Biochemist: The target is a TACO1/YebC-like N-terminal domain-containing protein from Flavobacteriales.

Target sequence: MGRAFEFRKARKLKRWSTMAKTFTRIGKDIVVAVKEGGPNPESNSRLRAIIQNAKSANMPKENILRAIKNASEKIMIILKKLLLKVMDRME

Starting nanobody, numbered sequentially: QVQLQESGGGSVQAGGSLTLSCAASGYNSSTYGMGWFRQAPGKENEGVAAIIGKVGITTYADSVKGRFTISRDNAKDTVYLRMNSLKPEDTAIYYCASFRFRGLADIELDYWGQGTQVTVSS

The predicted pose of the binder on its target:
């Protein structure tokens, strides 16, 4: 009886590990896409493709939106710092 | 190579409006960011506004927020700075510059325009 339980437990842990790795990869891809093209899928084809991959991998919509929002907030901070710097003009 | 050309500068009375343009050429990708910077006589350069993405993230200096708007026409590879309610303190040479992210948190300024003069008289 313990063998069947251990088999189901091992399969469940493997599914979680695979899902976690996939969601982590998708999250990193979102950050890269947002940094390069902004957070709006209408104007960022790389981001649109990643969102489709996330949907296909059953990433919850809320997690997808949160990842985009977090990347956008980080970029906003970096852009504000850019404006506050004293910068020599390059020619 | 990439070139940036500002236009739309000039003289205007306080309370007036101007729109600056920054036309970019030579880019192979539309994923770069653009910013406007200005330098008044006797002052250090300051950032005015920045945009990244096609209709993406914008930010403004506090001194211009609510009066200035940055926008982008992706079909023309042109970024605009619409300046309303202009004040004598806005008098400066305005420069556009392009930038890209380098790694996780760094920005590299790629190219600068030649600058366009804006003069606001009282």
């Amino acid at each position: 009886m313990g063998r069947a339980f251990e088999f189901r437990k091992a399969r469940k842990l493997k599914r979680w590990s695979t899902m976690a790795k996939t969601f982590t990869r998708i999250g990193k891809d979102i950050v890269v896409a947002v940094k390069e093209g902004g957070p709006n899928p209408e104007s960022n084809s790389r981001l649109r493709a990643i969102i489709q991959n996330a949907k296909s991998a059953n990433m919850p919509k809320e997690n997808i939106l949160r990842a985009i929002k977090n990347a956008s907030e980080k970029i906003m901070i970096i852009l504000k710092k850019l404006l506050l710097k004293v910068m020599d003009r390059m020619e | 190579q990439v070139q940036l050309q500002e236009s739309g500068g000039g003289s205007v009375q306080a309370g007036g409006s101007l729109t600056l343009s920054c036309a970019a050429s030579g880019y192979n990708s539309s994923t770069y960011g653009m910013g406007w910077f200005r330098q008044a006589p006797g002052k250090e350069n300051e950032g005015v506004a920045a945009i990244i993405g096609k209709v993406g993230i914008t930010t403004y200096a506090d001194s211009v927020k609510g009066r200035f708007t940055i926008s982008r026409d992706n079909a023309k590879d042109t970024v605009y700075l619409r300046m309303n309610s202009l004040k004598p303190e806005d008098t400066a040479i305005y420069y556009c510059a392009s930038f890209r992210f380098r790694g996780l948190a760094d920005i590299e300024l790629d190219y600068w325009g030649q600058g366009t003069q804006v003069t606001v008289s009282s």

Structural biologist: All structures and effects here come from computation, not experiment.

Biochemist: Take the binder mutations T59S, F99Y and L104N. T59 in CDR2 rests on target L79 and L83; in CDR3, F99 meets target L79 and L82, and L104 grazes K35 and I78. Is this mutant preferred over the start?

Structural biologist: No, the start is predicted to bind far better. The mutant has no reliable pose. Each mutation makes a side chain more polar beside hydrophobic target residues, which may hurt, but I can't single one out.

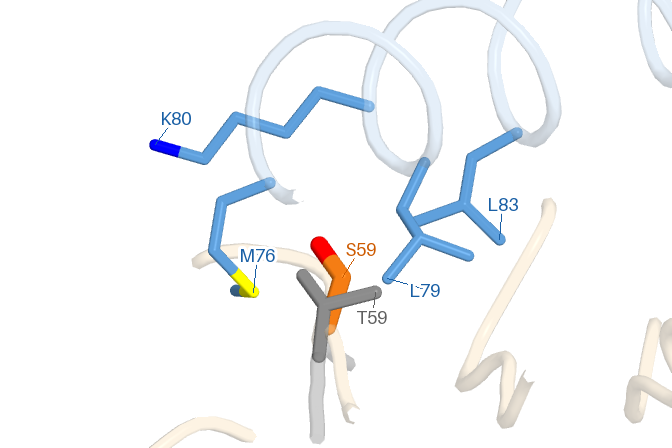
T59S near target M76, L79, K80 and L83, with the old side chain gray, the new one orange and target residues blue. Here and below, any dashes link polar atoms that lie close in one sampled model; the text follows the consensus of the predictions, so the two can differ.

Biochemist: A105 in CDR3 only brushes target I78. Does A105S make a weaker binder?

Structural biologist: Not weaker, just equivalent in the prediction. Serine keeps that glancing contact, so there seems to be room for a hydroxyl.

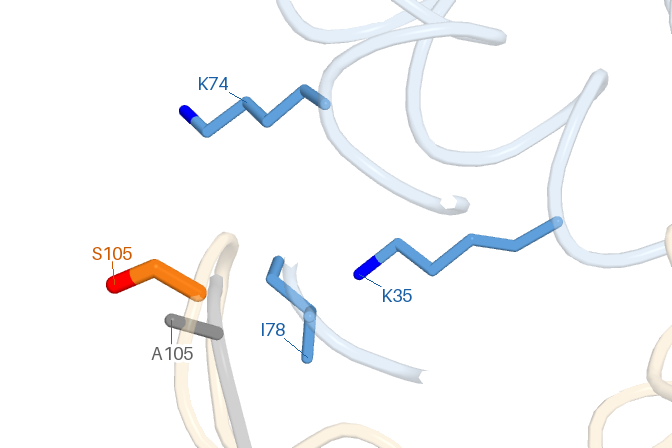
A105S near target K35, K74 and I78.

Biochemist: How would T31N, G53P and I107V fare? T31 in CDR1 lies against target E36, G53 in CDR2 skims G37 and G38, and I107 in CDR3 touches I78 and L82.

Structural biologist: Likely on par with the start. N31 hardly reaches target E36, P53 has no steady contact, and V107 keeps only L82. Binder V55 gains target G38, perhaps offsetting those losses.

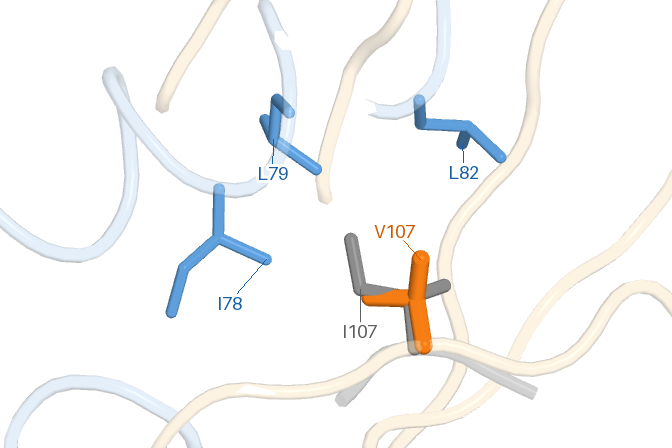
I107V near target I78, L79 and L82.

Biochemist: Your verdict on I57K, T59P, L104D and I107V? I57 in CDR2 sits against target P39, I75 and M76; the other three positions face the target helix spanning I78 to L83.

Structural biologist: Looser, by prediction, with no dependable pose. Putting charges beside hydrophobic residues could be costly, and proline may distort the strand at 59.

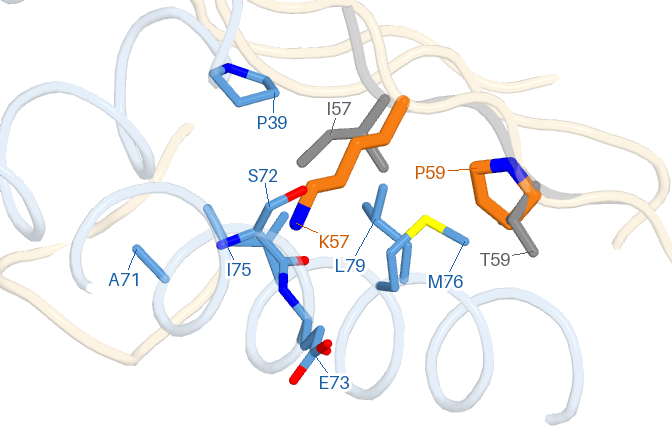
I57K and T59P, laid onto the earlier design's pose, near target P39, I75, M76 and L79.

Biochemist: Do Y32R, G53D and T59V compromise recognition? Y32 in CDR1 has no steady contact, G53 skims target G37 and G38, and T59 meets L79 and L83.

Structural biologist: Yes, predicted recognition suffers, and the pose is uncertain. D53 might be repelled by target E36, or valine might miss threonine's hydroxyl, but both are guesses.

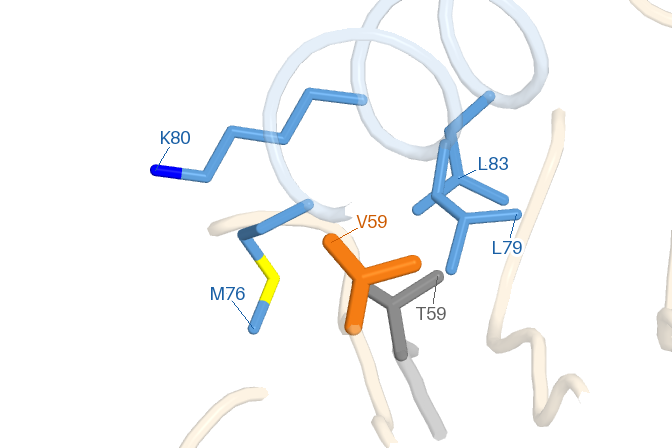
T59V near target M76, L79, K80 and L83.

Biochemist: Would A50K, I52Y, F99A and F101L be preferred? In CDR2, A50 grazes target L79 and L83, and I52 grazes K35, I75 and L79. In CDR3, F99 covers target L79 and L82, and F101 covers K35 and I78.

Structural biologist: No, the start is expected to bind far better. No convincing pose emerges. Plausibly the larger CDR2 residues crowd the target helix while the smaller CDR3 residues leave gaps.

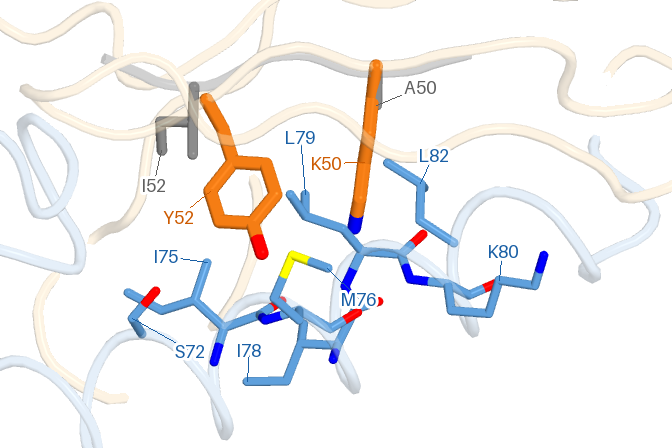
I52Y and A50K, laid onto the earlier design's pose, near target I75, M76, L79 and L82.

Biochemist: Does F101S alone, replacing the ring against target K35 and I78, weaken the binder?

Structural biologist: Yes, it is predicted to be far weaker, with no reliable pose. This loss belongs to one position. Serine presumably cannot cover the isoleucine and the lysine's hydrocarbon stem as phenylalanine does.

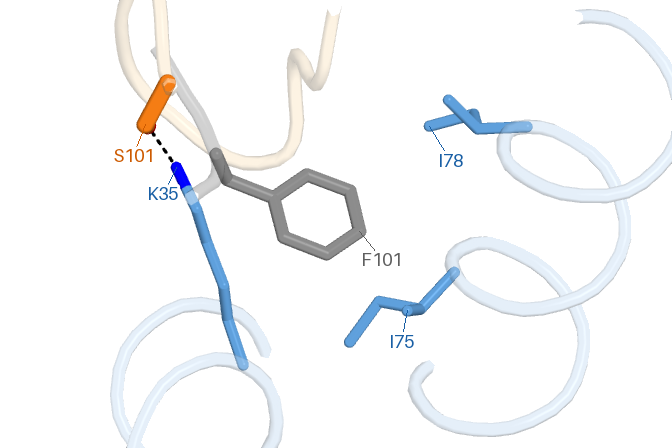
F101S near target K35, I75 and I78.

Biochemist: Suppose the binder carries T31N, F99G and I107A. T31 touches target E36, while F99 and I107 together cover I78, L79 and L82. How does it fare?

Structural biologist: Likely far worse, and it cannot be placed confidently. T31N appeared earlier in a neutral mutant, so I suspect the loss of hydrophobic bulk at 99 and 107.

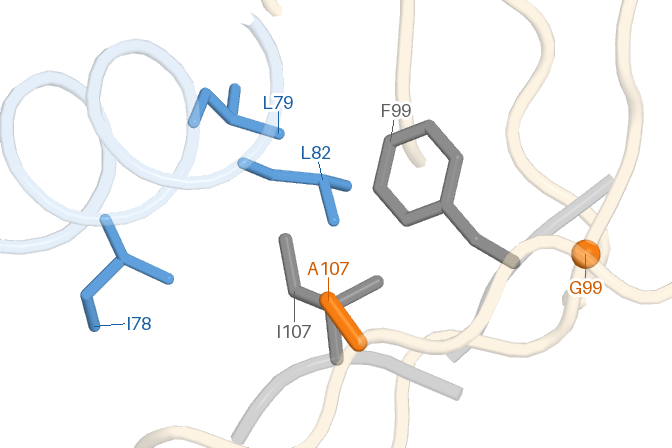
I107A and F99G near target I78, L79 and L82.

Biochemist: Tighter, looser or the same with G53P, K54R, I57L and L109I? G53 and K54 in CDR2 skim the target around G37, I57 meets P39, I75 and M76, and L109 in CDR3 meets M87.

Structural biologist: Tighter, as modelled, so all four carry forward. P53 makes no steady contact, but R54 settles against target E36, L57 keeps I75 and M76, and I109 reaches L82 as well as M87. Binder Y32 gains a hydrogen bond to the backbone of target K35, while binder Y60 and D62 lose their bonds to target K80. Broader packing may explain the gain, though no mutation is isolated.

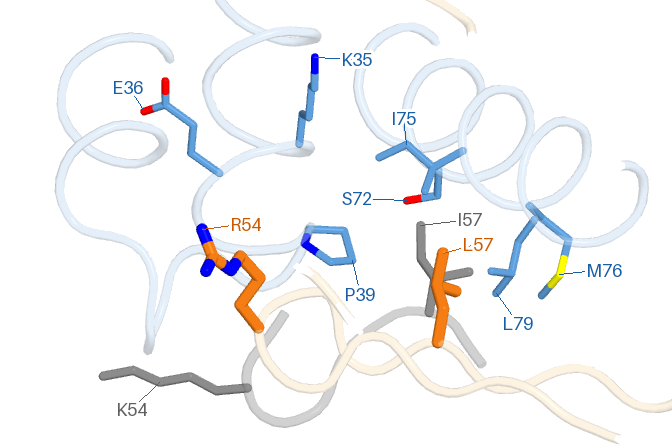
I57L and K54R near target E36, P39, I75 and M76.

Biochemist: On that background, do A50P, V55T, T59I and D106E compromise recognition? A50 now touches target L79, V55 touches G38, T59 touches L79, K80 and L83, and D106 forms a salt bridge with K85.

Structural biologist: Yes, predicted recognition falls. P50, T55 and I59 each reach more of the target, but E106 loses the salt bridge, binder L57 leaves target M76, and binder I107 leaves L79. The added bulk may unseat neighbouring side chains.

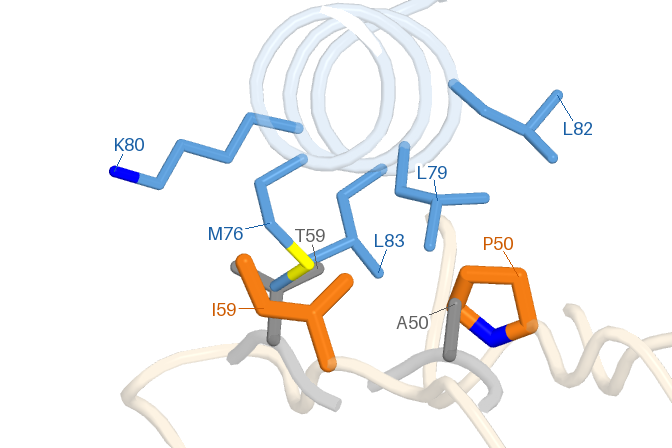
T59I and A50P near target M76, L79, L82 and L83.

Biochemist: S29 in CDR1 has no steady target contact. Would S29F be preferred over the best design so far?

Structural biologist: Yes, it is predicted to bind better, and we keep it. F29 has no steady contact either. Binder Y32 lets go of target K35 and A50 of L79, while binder I52 meets K35, P53 meets E36, and R54 forms a backbone hydrogen bond with E36. The effect looks indirect, perhaps through loop shape.

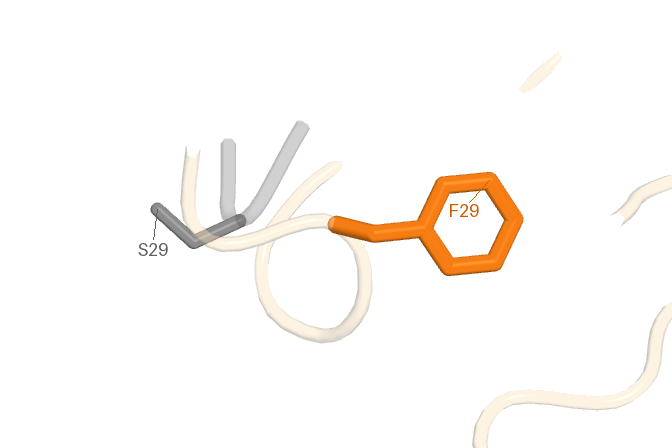
S29F, with no target residue close enough to be drawn.

Biochemist: Do I52A, T58I and A105S weaken it? I52 lies against target K35 and G37, T58 brushes M76, and A105 brushes I78.

Structural biologist: No, predicted binding is equivalent. A52 only grazes the target, and I58 and S105 stay peripheral. Binder R54 stops packing against target E36 but still hydrogen-bonds to its backbone, and binder T59 gains M76, which may compensate.

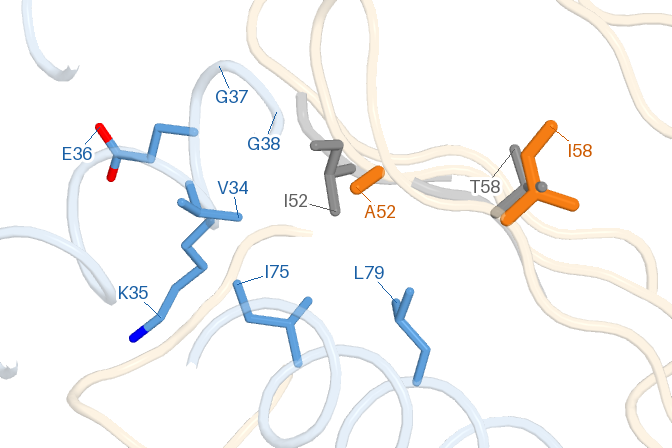
I52A and T58I near target K35, E36, G37 and L79.

Biochemist: How would L57N, T59L, G103L and L104E fare? L57 covers target P39, S72, I75 and M76, and T59 covers L79 and L83. G103's backbone hydrogen-bonds to target K35, and L104 skims residues including V31 and I78.

Structural biologist: Likely far worse, with no trustworthy pose. Polar residues at 57 and 104 seem ill suited to those hydrophobic surroundings, and replacing glycine could strain CDR3.

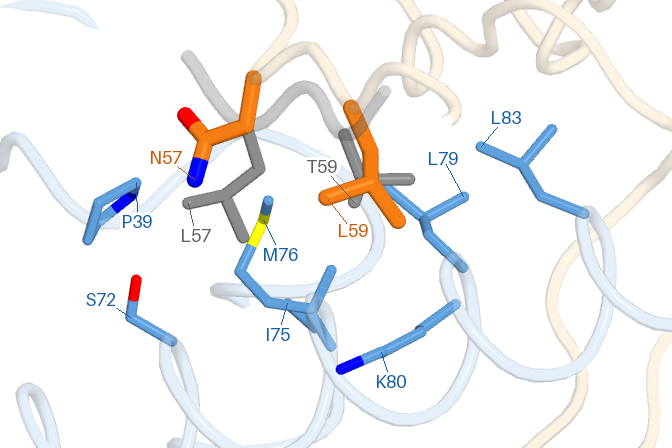
L57N and T59L near target P39, I75, M76, L79 and L83.

Biochemist: Your verdict on I52L, T58R and I107P? I52 meets target K35 and G37, T58 grazes M76, and I107 spans I78, L79 and L82.

Structural biologist: Looser, the prediction says. L52 reaches target K35, I75 and L79, and R58 stays marginal, but P107 retains only I78. Binder F101 also loses target I78, and framework F37 shifts from target L82 to L83. Proline may be disturbing the hydrophobic cluster.

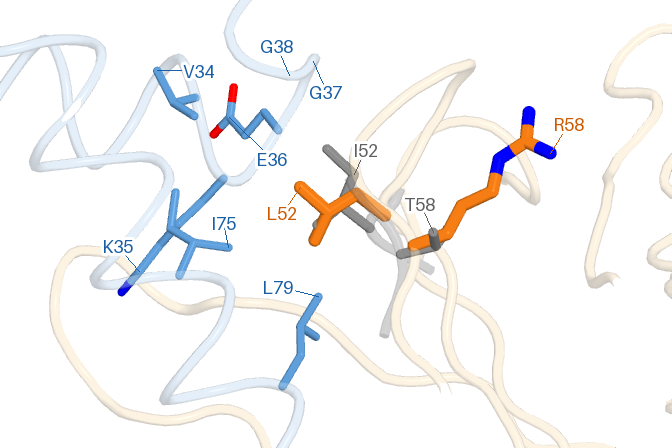
I52L and T58R near target K35, G37, I75 and L79.

Biochemist: Do V55P, A105S and D106S compromise recognition? Their contacts are all light: V55 with target G37 and G38, A105 with I78, and D106 with K85.

Structural biologist: No, predicted recognition improves, and all three are retained. The new residues still only graze the target. Binder L104 gains target V31 while binder F101 loses L79, which hardly explains the result. A105S alone was neutral earlier, hinting at proline stiffening CDR2 or the removal of aspartate.

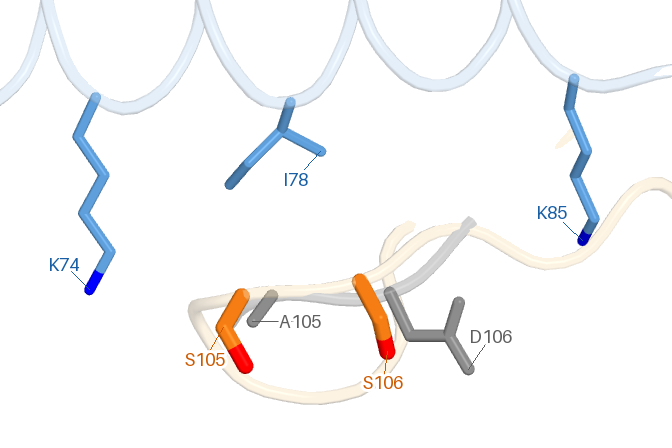
D106S and A105S near target K74, I78 and K85.

Biochemist: I107 spans target I78, L79 and L82. Would I107V alone be preferred over the best design so far?

Structural biologist: No, neither is predicted to bind better. Valine gives up target L79, and framework Y95 loses a hydrogen bond to target R89. Covering I78 and L82 apparently suffices. Isoleucine stays.

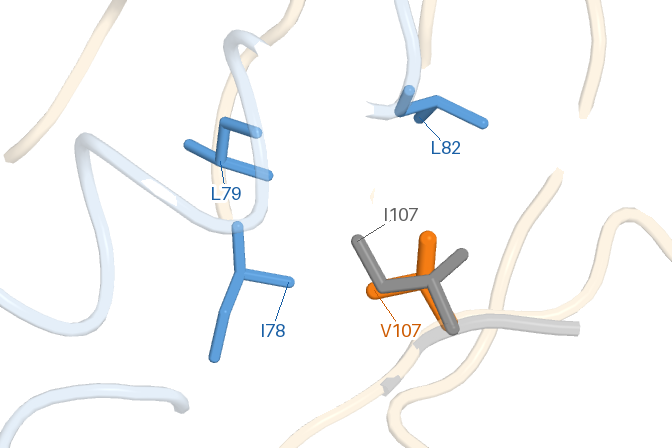
I107V near target I78, L79 and L82.

Biochemist: Do F99L, F101L, I107P and I109Q weaken the binder? Together these CDR3 residues cover target K35, I75, I78, L79, L82 and M87.

Structural biologist: Yes, it is modelled as weaker. L99 keeps only target L82, L101 trades I75 and I78 for L79, and P107 loses L79. Q109 swaps packing on target L82 and M87 for a hydrogen bond to L82's backbone. That bond, and another from L101 to target K35, probably cannot repay the lost hydrophobic cover.

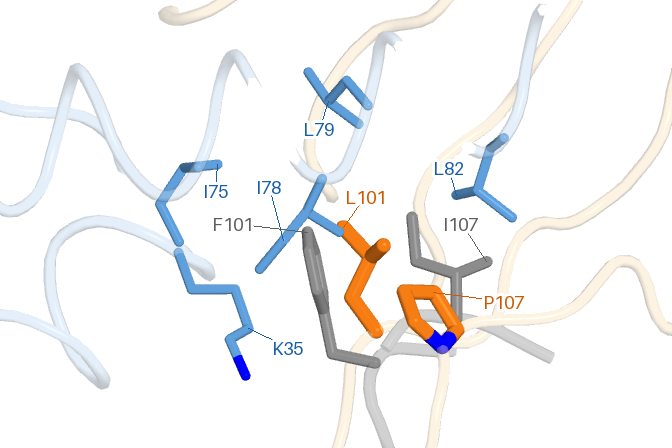
F101L and I107P near target K35, I75, I78, L79 and L82.

Biochemist: How would N28T, F99L and I107V fare? N28 in CDR1 has no steady contact; F99 and I107 both touch target L79 and L82.

Structural biologist: Likely on par with the best design so far. T28 stays clear of the target. L99 and V107 both release target L79, but binder A50 and F101 take it up, apparently filling in for them.

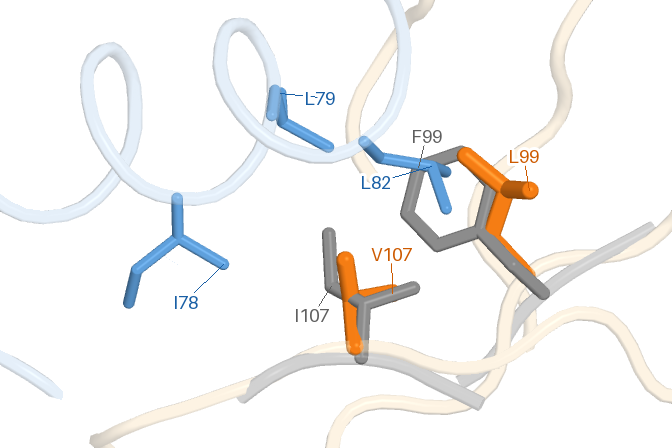
I107V and F99L near target I78, L79 and L82.

Biochemist: And the verdict on I52A, P55K and F99L? I52 meets target K35 and G37, P55 brushes G37, and F99 meets L79 and L82.

Structural biologist: Far looser, by prediction. A52 and K55 only graze the target, and L99 keeps just L82. Binder R54 loses its backbone bond with target E36, and binder F101 moves off I75. I52A and F99L each appeared in neutral mutants, so either lysine unsettles CDR2 or the two truncations are tolerated only separately.

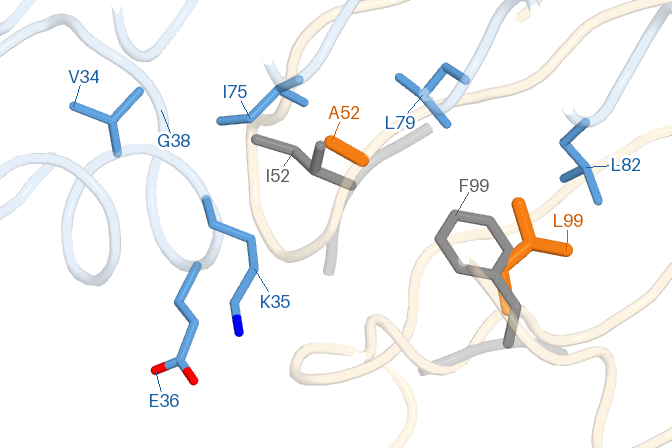
I52A and F99L near target K35, E36, I75, L79 and L82.

Biochemist: Which design is best overall?

Structural biologist: The one carrying S29F, G53P, K54R, V55P, I57L, A105S, D106S and L109I. It is predicted to bind far better than the start, with moderate confidence in the interface.

Final sequence: QVQLQESGGGSVQAGGSLTLSCAASGYNFSTYGMGWFRQAPGKENEGVAAIIPRPGLTTYADSVKGRFTISRDNAKDTVYLRMNSLKPEDTAIYYCASFRFRGLSSIEIDYWGQGTQVTVSS

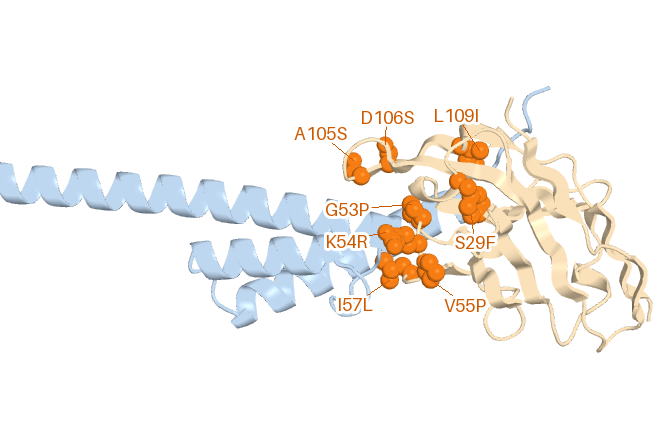
The final complex, with the target pale blue, the binder pale orange and side chains that differ from the start as orange spheres.

Biochemist: What does this target want from a binder?

Structural biologist: The predictions favor hydrophobic cover from target I75 to M87. Binder F101, against target K35, I75 and I78, has the clearest support. Around it they favor phenylalanine or sometimes leucine at 99, isoleucine or valine at 107, and aliphatic residues at 57, 104 and 109. Framework F37 and W112 extend that cover.

At the edges, the favored design has binder R54 against target E36, between prolines at 53 and 55, and framework D62 again paired with target K80. Phenylalanine at 29 seems to help indirectly.

The predictions disfavor serine at 101. Every mutant that replaces T59, strips 99 to alanine or glycine, puts proline at 107, or makes 57, 104 or 109 polar also scores worse, although those mutations always come with others, so their individual costs remain uncertain.